Antibody Fv against a ParE-like toxin domain: reading an interface one replacement at a time

The target was a ParE-like toxin domain-containing protein, and the chain shown may be one domain of a longer protein. Toxins of this family are best known from bacterial toxin-antitoxin systems.

Target sequence: MESRTTHSFRSAFAALPQEIQIRAQRAYHLFREDPGHPSLRFKKVAGLEKLYSVRIGLGYRALGVLEGSTIIWFWIGSHADYDRLI

The binder was an antibody Fv, a heavy-chain variable domain paired with a light-chain variable domain.

Starting design, heavy chain and light chain: VH: EVQLVESGGGLVQPGGSLRLSCAASGFTFSYYNMNWVRQAPGKGLEWVSYISSSGSSIYYADSVKGRFTISRDNAKNSLYLQMNSLRAEDTAVYYCARLLGLLRRIFLNNPKDYWGQGTLVTVSS VL: DIVMTQSPLSLPVTPGEPASISCRSSQSLVNFLGNNLLDWYLQKPGQSPQLLIYLASKRASGVPDRFSGSGSGTDFTLKISRVEAEDVGVYYCMQGYGNYTFGQGTRLEIK

Here is the predicted structure of the unmutated complex.
Amino acid sequence: MESRTTHSFRSAFAALPQEIQIRAQRAYHLFREDPGHPSLRFKKVAGLEKLYSVRIGLGYRALGVLEGSTIIWFWIGSHADYDRLI
Amino acid sequence: EVQLVESGGGLVQPGGSLRLSCAASGFTFSYYNMNWVRQAPGKGLEWVSYISSSGSSIYYADSVKGRFTISRDNAKNSLYLQMNSLRAEDTAVYYCARLLGLLRRIFLNNPKDYWGQGTLVTVSS
Amino acid sequence: DIVMTQSPLSLPVTPGEPASISCRSSQSLVNFLGNNLLDWYLQKPGQSPQLLIYLASKRASGVPDRFSGSGSGTDFTLKISRVEAEDVGVYYCMQGYGNYTFGQGTRLEIK
């Protein structure tokens, strides 16, 4: 599964605390090797066919859209902000 | 067909308590964030509270914070509002509402909000 | 909280004529995806509110095309090209950017 990021994702990522940026980079590398790894909790957003989430840790998540065999990460932020989006 | 049915409204004295319930059917309740919205007689709509699909995120309007508690039981397809320390200004019809978040509004072909019929709460001496 | 201000608050209209309702927010409602998080609801007499317009300009299912929404940032407009008797009720704008807040409502009446 290929993995890409949008400008909006990279902008949101750059605004995160450094500790969270490090965790997100680790989650990104782990996802590329094993998207099924339990710590990622990579799953479809309930009721939306193409929308997926992963757990970053420390109360943060990322959202991506699956297009063919490529996931396009467009958002990263707090779990509370995630809840408001879905 | 989607249904939201509120119950538990009634007449209560200032300082009293009341528990509202909302029974959901016709959709997978555990997928959706839920809200309470109220409307005082002859007045406009006022959002009261929000609870996320899992129950992990909860928010209140400042006017009710500390007095009202929202909760849900996904096994029973039910939403609740515990109202304590009631005041005359809490008199309103209370609606249970499924208001869709941004991403569902964008990604669904036919996004819909659903509202119950409302239940009347009257706070009076 | 984000304050939503509607005008007019009362709108008597002759059937067949256009109507326009304004909604202004105390801050921009544009999110990171470029969407305006502004919805319009109609509450017909004796009924619960129903969604008319979402994301400032998209019509909800079953809403006649005489209803249209426009605007961006802080200023939004709902237009009805030709008012019909069934359009009577109270119109509310609502922002979804933060904790939900509604405008005061605009009562549309047939004169």

Residues were numbered sequentially along each chain, not by an antibody numbering scheme. Both the structures and the effects on binding described here were computed, the latter from how a structure prediction model scored the interface; nothing was measured.

The modelled site on the target had three parts. One was a loop around target Ala46, Gly47 and Leu48. The second was a nonpolar patch on the strands, including target Leu51, Val65, Phe74 and Trp75. The third was the end of the chain, where target His79, Asp83, Arg84 and Leu85 lay in a helix and target Ile86 followed it. In the starting design, heavy-chain Tyr31 sat against the loop, heavy-chain Asn33, Tyr50, Ser52, Ser56 and Ser57 gathered around target Asp83, and the third heavy-chain CDR, with Leu102, Leu103, Arg104, Phe107 and Leu108, covered the nonpolar patch and its edges. The light chain contributed less, mainly through Phe32 and Asn99.

The first mutant carried light-chain Asn99Gln, in the third light-chain CDR. The replacement is predicted to be tolerated, with binding about equal to that of the starting design, which remained the best design so far. Asn99 had hydrogen-bonded to target Arg84, whereas the longer Gln99 made only slight contact with it. Heavy-chain Tyr50 moved into contact with the same arginine, which may have offset the loss.

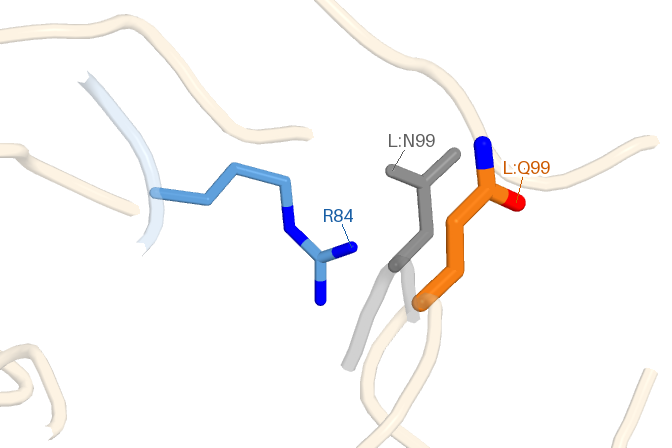
Light-chain Asn99Gln beside target Arg84, with the old side chain in gray, the new one in orange and the target residue in blue. Here and below, any dashes link polar atoms that lie close in one sampled model; the text counts only contacts that most of the models share.

The next mutant carried heavy-chain Asn33Gln, in the first heavy-chain CDR. It is predicted to improve binding, and it became the best design so far. The contacts do not explain this. The Asn33 side chain had hydrogen-bonded to the backbone of target Asp83 and Ile86, while Gln33 was modelled with only loose contact to target Asp83, Arg84 and Ile86. Glutamine keeps the same amide group on a longer side chain, but the model showed no new bond to credit.

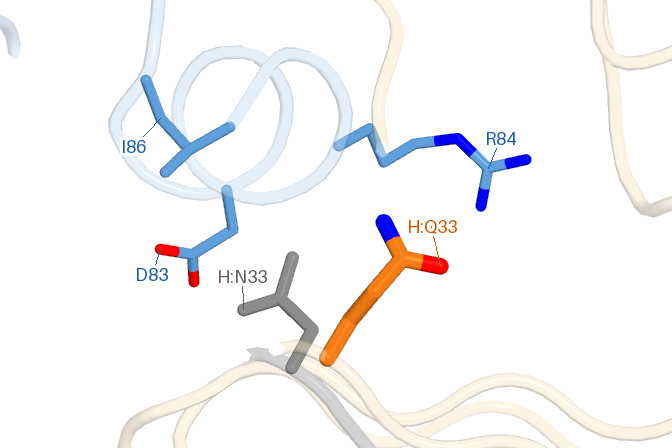
Heavy-chain Asn33Gln near target Asp83, Arg84 and Ile86.

In the next mutant, heavy-chain Tyr31Gly altered the same CDR at the residue facing the target loop. The replacement is predicted to be severely damaging, and the best design so far was kept. Tyr31 had rested against target Ala46 and Gly47; Gly31, with no side chain, held no lasting contact with the target. Heavy-chain Ser57 also lost its packing against target Asp83. The likely reason is the lost bulk over the loop.

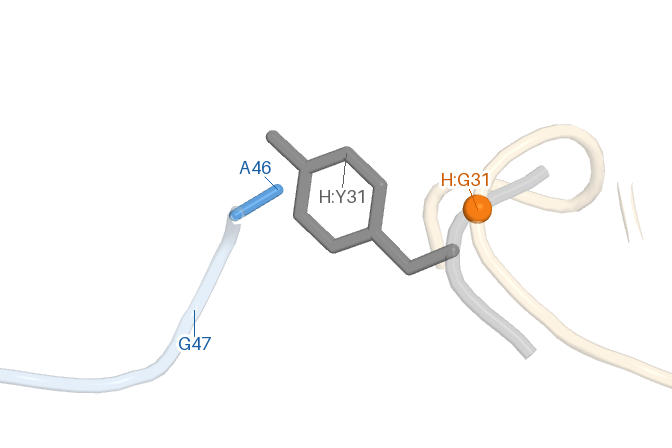
Heavy-chain Tyr31Gly near target Ala46 and Gly47.

Two replacements came together in the next mutant: heavy-chain Ser57Thr in the second CDR and heavy-chain Gly101Ser in the third. Predicted affinity increased, and the pair was carried forward in a new best design so far. Thr57 kept the hydrogen bond to target Asp83 and added contact with target Ala80. Ser101 gave a hydrogen-bonding side chain to a position that had offered none, and it bonded to the backbone of target Leu85 and Ile86. Heavy-chain Tyr50 gained contact with target Arg84, while heavy-chain Leu102 lost a backbone-to-backbone hydrogen bond with target Leu85. Both new side chains gained contacts, so the benefit cannot be assigned to either one.

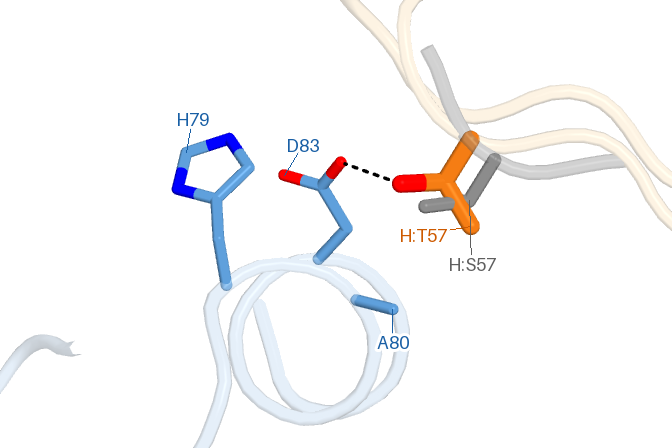
Heavy-chain Ser57Thr near target His79, Ala80 and Asp83.

Heavy-chain Ser101Asp then changed the newly placed serine. The modelled interaction became far weaker, so Ser101 stayed. Asp101 still lay against target Leu85 and Ile86, but the side-chain hydrogen bonds to their backbone were gone, as was the one from heavy-chain Arg104 to the backbone of target Ile86. Heavy-chain Gln33 and Leu102 each picked up a hydrogen bond, evidently without making up the difference. The lost bonds at position 101 offer a plausible reason.

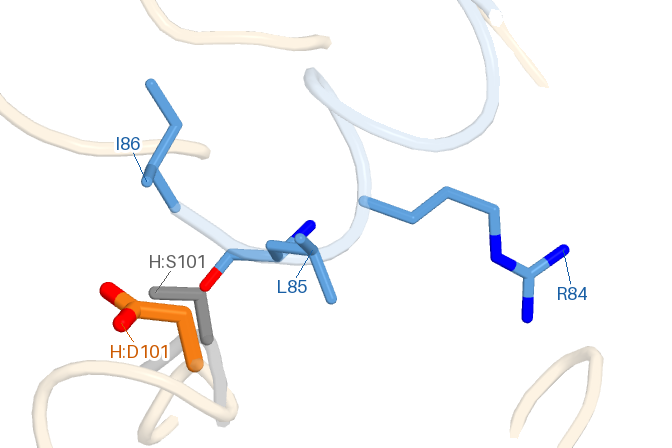
Heavy-chain Ser101Asp near target Arg84, Leu85 and Ile86.

The next mutant combined heavy-chain Tyr50Asn, in the second CDR, with heavy-chain Leu103Gln, in the third. Together they are predicted to impair binding greatly, and neither was kept. Tyr50 had hydrogen-bonded to the backbone of target Asp83 and leaned on target Arg84; the smaller Asn50 kept no lasting contact. Gln103 retained the contacts of Leu103 with target Leu51, Phe74 and Leu85 and also touched target Ile86, but it set a polar side chain in nonpolar surroundings. Either change could have contributed, and this mutant does not separate them.

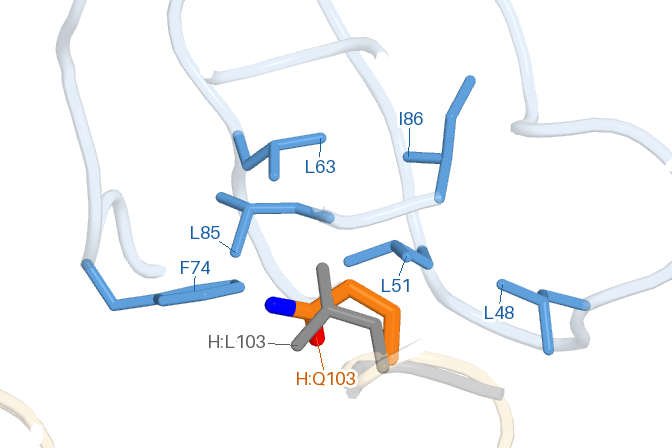
Heavy-chain Leu103Gln near target Leu48, Leu51, Leu63, Phe74, Leu85 and Ile86.

Heavy-chain Ser101Asn returned to position 101 with a neutral side chain. It too is predicted to be severely damaging, and the best design so far did not change. Asn101 kept its hydrogen bond to the backbone of target Ile86 and its contact there, and it also touched target Leu85, but the bond to the Leu85 backbone was lost. Since both asparagine and aspartate did badly, negative charge alone is not a sufficient explanation. Both are larger than serine, and both lost the bond to Leu85.

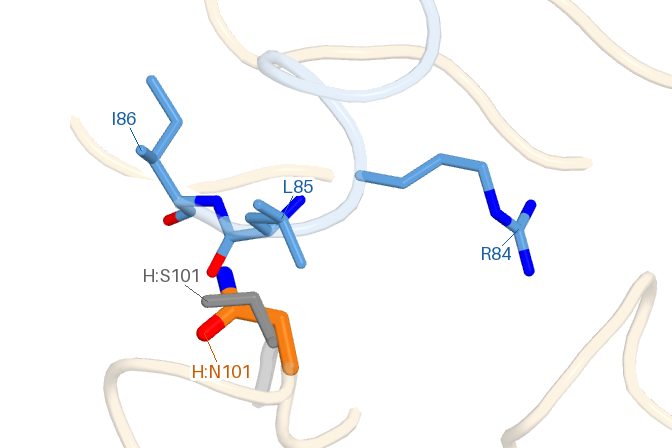
Heavy-chain Ser101Asn near target Arg84, Leu85 and Ile86.

Heavy-chain Ser52Thr changed a second-CDR residue facing target Asp83. Predicted affinity decreased, and Ser52 was retained. Ser52 had both hydrogen-bonded to target Asp83 and packed against it; Thr52 kept only the packing. Heavy-chain Tyr50 also lost its hydrogen bond to the Asp83 backbone. Threonine still has a hydroxyl group, so the extra bulk may be what disturbed this polar cluster.

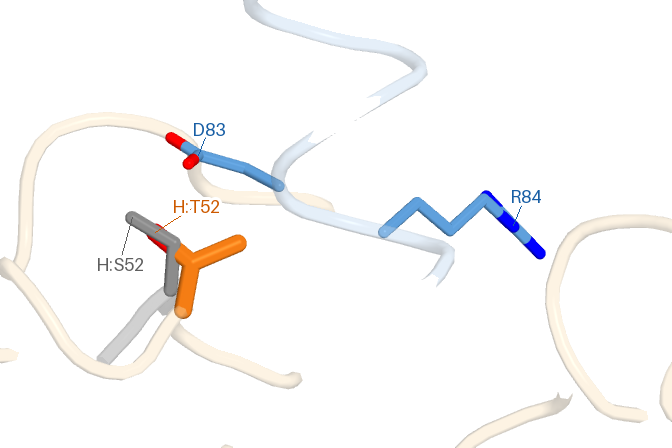
Heavy-chain Ser52Thr near target Asp83 and Arg84.

Heavy-chain Arg104Phe exchanged a charged third-CDR residue for an aromatic one. The replacement is predicted to be highly damaging, and the best design so far still carried Arg104. The arginine side chain had hydrogen-bonded to the backbone of target Ala46 and Ile86 while lying against target Leu48 and Ile86. Phe104 covered target Gly47, Leu48 and Ile86, but its side chain cannot form such hydrogen bonds. Their loss probably outweighed the nonpolar contact that remained.

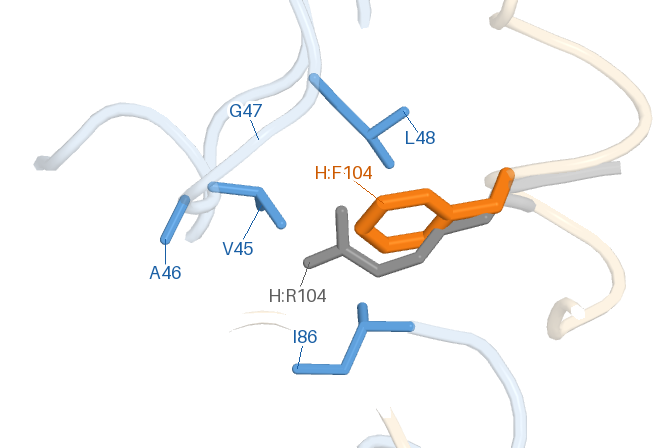
Heavy-chain Arg104Phe near target Val45, Ala46, Gly47, Leu48 and Ile86.

Heavy-chain Leu103Met changed the third-CDR residue that sat on the nonpolar patch. The modelled interaction became stronger, and the mutant was taken as the best design so far. Met103 kept the contacts with target Leu51, Phe74 and Leu85, along with the backbone-to-backbone hydrogen bond to Leu85, and added target Leu63 and Ile86. Methionine is nonpolar, like leucine, but longer and unbranched, which may have let it cover more of the patch.

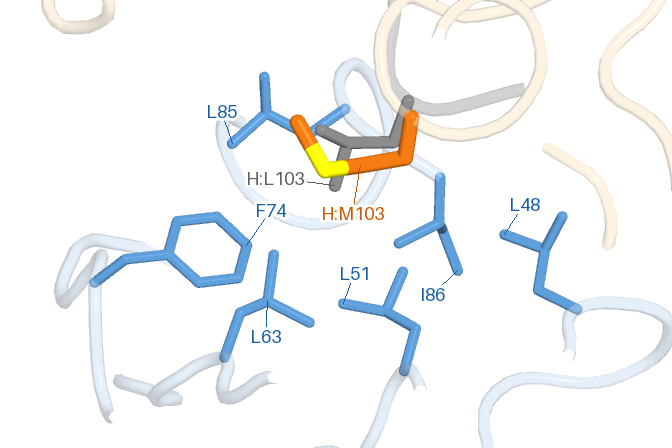
Heavy-chain Leu103Met near target Leu48, Leu51, Leu63, Phe74, Leu85 and Ile86.

Light-chain Phe32Leu altered the first light-chain CDR. Predicted binding stayed about level, and the best design so far kept Phe32. The phenylalanine had touched target Trp75 and Leu85; Leu32 left both and made only slight contact with target Ser8 and Ala12. Heavy-chain Ser101 gained packing against target Leu85. The aromatic contact therefore seems to have added little that the model counted.

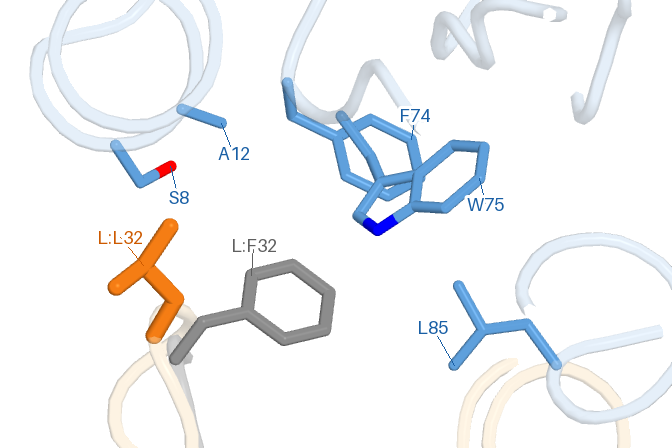
Light-chain Phe32Leu near target Ser8, Ala12, Phe74, Trp75 and Leu85.

Heavy-chain Tyr31Ile returned to the residue over the target loop. The replacement is predicted to be tolerated, with no clear gain, so Tyr31 remained. Ile31 kept its contact with target Ala46 but lost the one with Gly47. A branched nonpolar side chain appears to have been enough here, without an aromatic ring or a hydroxyl group.

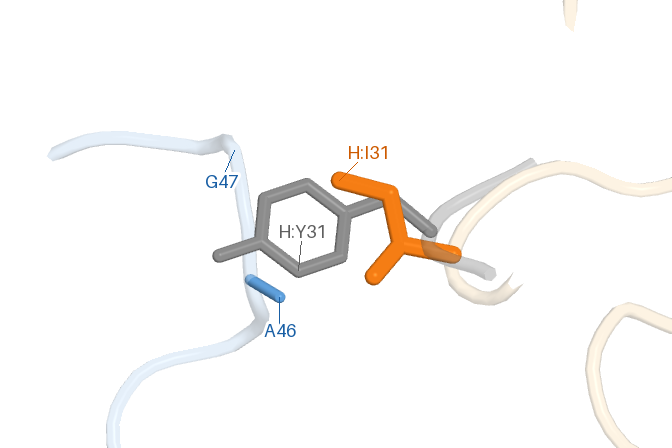
Heavy-chain Tyr31Ile near target Ala46 and Gly47.

Heavy-chain Tyr31Val put a smaller branched side chain at the same position. It is predicted to bind about as well as the best design so far, which was left unchanged. Val31 also touched target Ala46 and not Gly47. Heavy-chain Ser52 lost its hydrogen bond to target Asp83, with no clear predicted cost. Even valine's modest bulk seemed to suffice at position 31.

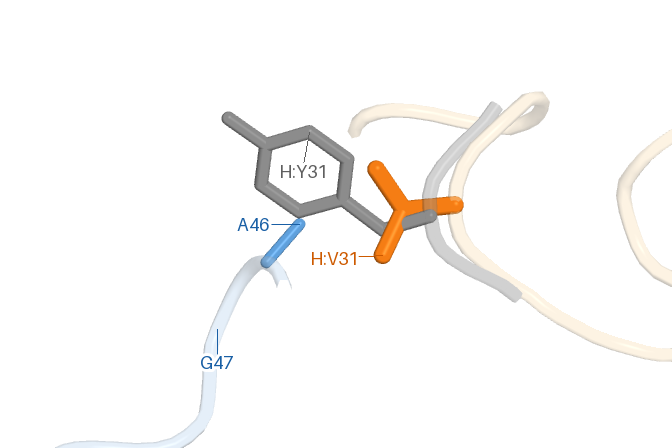
Heavy-chain Tyr31Val near target Ala46 and Gly47.

Heavy-chain Leu102Phe enlarged a nonpolar residue in the third CDR. Predicted affinity was essentially unchanged, and Leu102 was kept. Leucine and phenylalanine both lay against target Leu85. Elsewhere, light-chain Phe32 gained contact with target Phe74, and the backbone of light-chain Tyr97 hydrogen-bonded to target Arg84. Either nonpolar side chain seems to have served at this position.

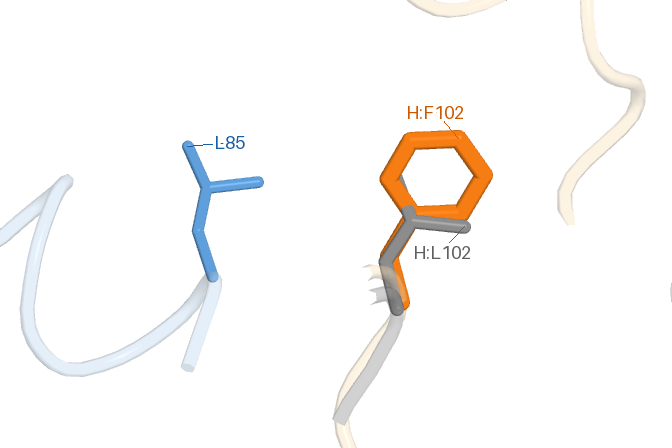
Heavy-chain Leu102Phe near target Leu85.

Light-chain Leu33Asp placed a negative charge in the first light-chain CDR. This replacement, too, is predicted to be neutral, and the best design so far was not updated. Leu33 had made only light contact with target Ser8 and Phe74, and Asp33 made none that lasted. With so little contact to lose, a small effect is unsurprising.

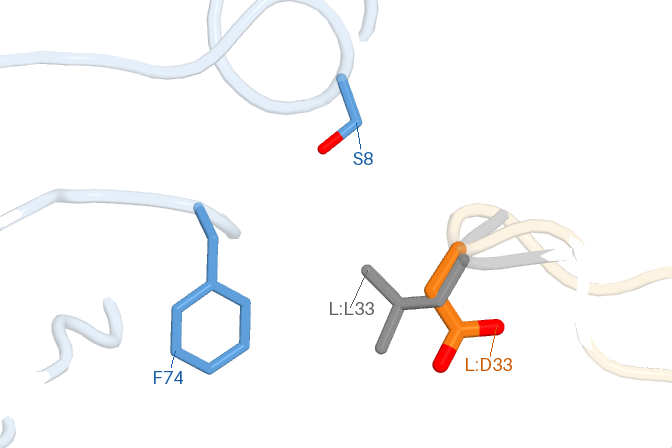
Light-chain Leu33Asp near target Ser8 and Phe74.

Heavy-chain Tyr31Phe removed only the hydroxyl group from Tyr31. The modelled interaction was about as strong as before, and Tyr31 stayed in place. Phe31 kept the contacts with target Ala46 and Gly47, and light-chain Phe32 gained one with target Phe74. The hydroxyl group therefore appears dispensable.

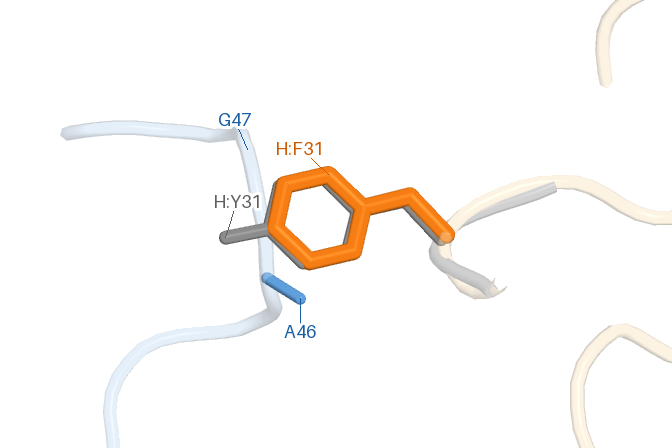
Heavy-chain Tyr31Phe near target Ala46 and Gly47.

The best design overall was the one that carried heavy-chain Asn33Gln, Ser57Thr, Gly101Ser and Leu103Met, with the light chain unchanged. It is predicted to bind far better than the starting design.

Final design, heavy chain and light chain: VH: EVQLVESGGGLVQPGGSLRLSCAASGFTFSYYQMNWVRQAPGKGLEWVSYISSSGSTIYYADSVKGRFTISRDNAKNSLYLQMNSLRAEDTAVYYCARLLSLMRRIFLNNPKDYWGQGTLVTVSS VL: DIVMTQSPLSLPVTPGEPASISCRSSQSLVNFLGNNLLDWYLQKPGQSPQLLIYLASKRASGVPDRFSGSGSGTDFTLKISRVEAEDVGVYYCMQGYGNYTFGQGTRLEIK

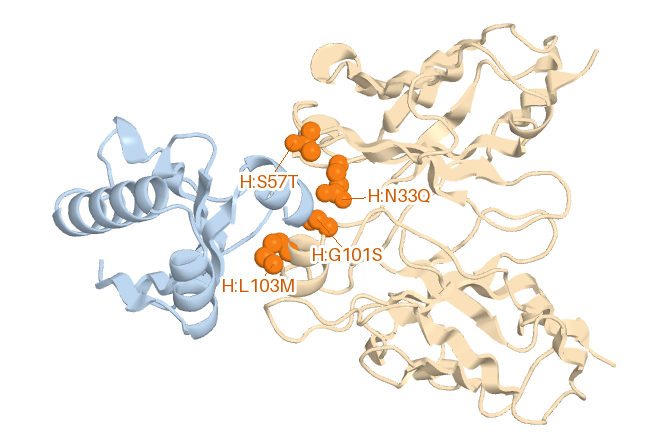
The whole final complex, with the target in pale blue, the binder in pale orange and the side chains that differ from the start as orange spheres.

Taken together, the predictions favor a binder that meets this target mainly through its heavy chain. Over the target loop at Ala46 and Gly47, position 31 needs a side chain with some nonpolar bulk: tyrosine, phenylalanine, isoleucine and valine were predicted to be about equal, and glycine was far worse. On the nonpolar patch, position 103 favors a nonpolar side chain, with methionine ahead of leucine. Glutamine there is best avoided, though it was tried only alongside Tyr50Asn. Position 102 accepted leucine or phenylalanine.

Around the end of the target chain, the predictions favor small polar side chains. Serine suited position 101, while aspartate and asparagine were both far worse. Serine was also better than threonine at position 52, although its hydrogen bond to Asp83 was lost in the Tyr31Val mutant without clear harm, so that bond alone may not be decisive. Threonine at position 57 arrived together with Ser101, so its own share is unknown. Glutamine was favored over asparagine at position 33 for reasons the contacts left open. Arginine at position 104 should be kept in preference to phenylalanine, since it combines hydrogen bonds to the target backbone with contact along its side chain.

The light-chain positions tested, 32, 33 and 99, tolerated their replacements and look like freer places for change. Tyr50 was tested only in a pair, and heavy-chain Ser56, Tyr59, Phe107 and Leu108 were never changed, so their contacts suggest a role that these predictions did not test.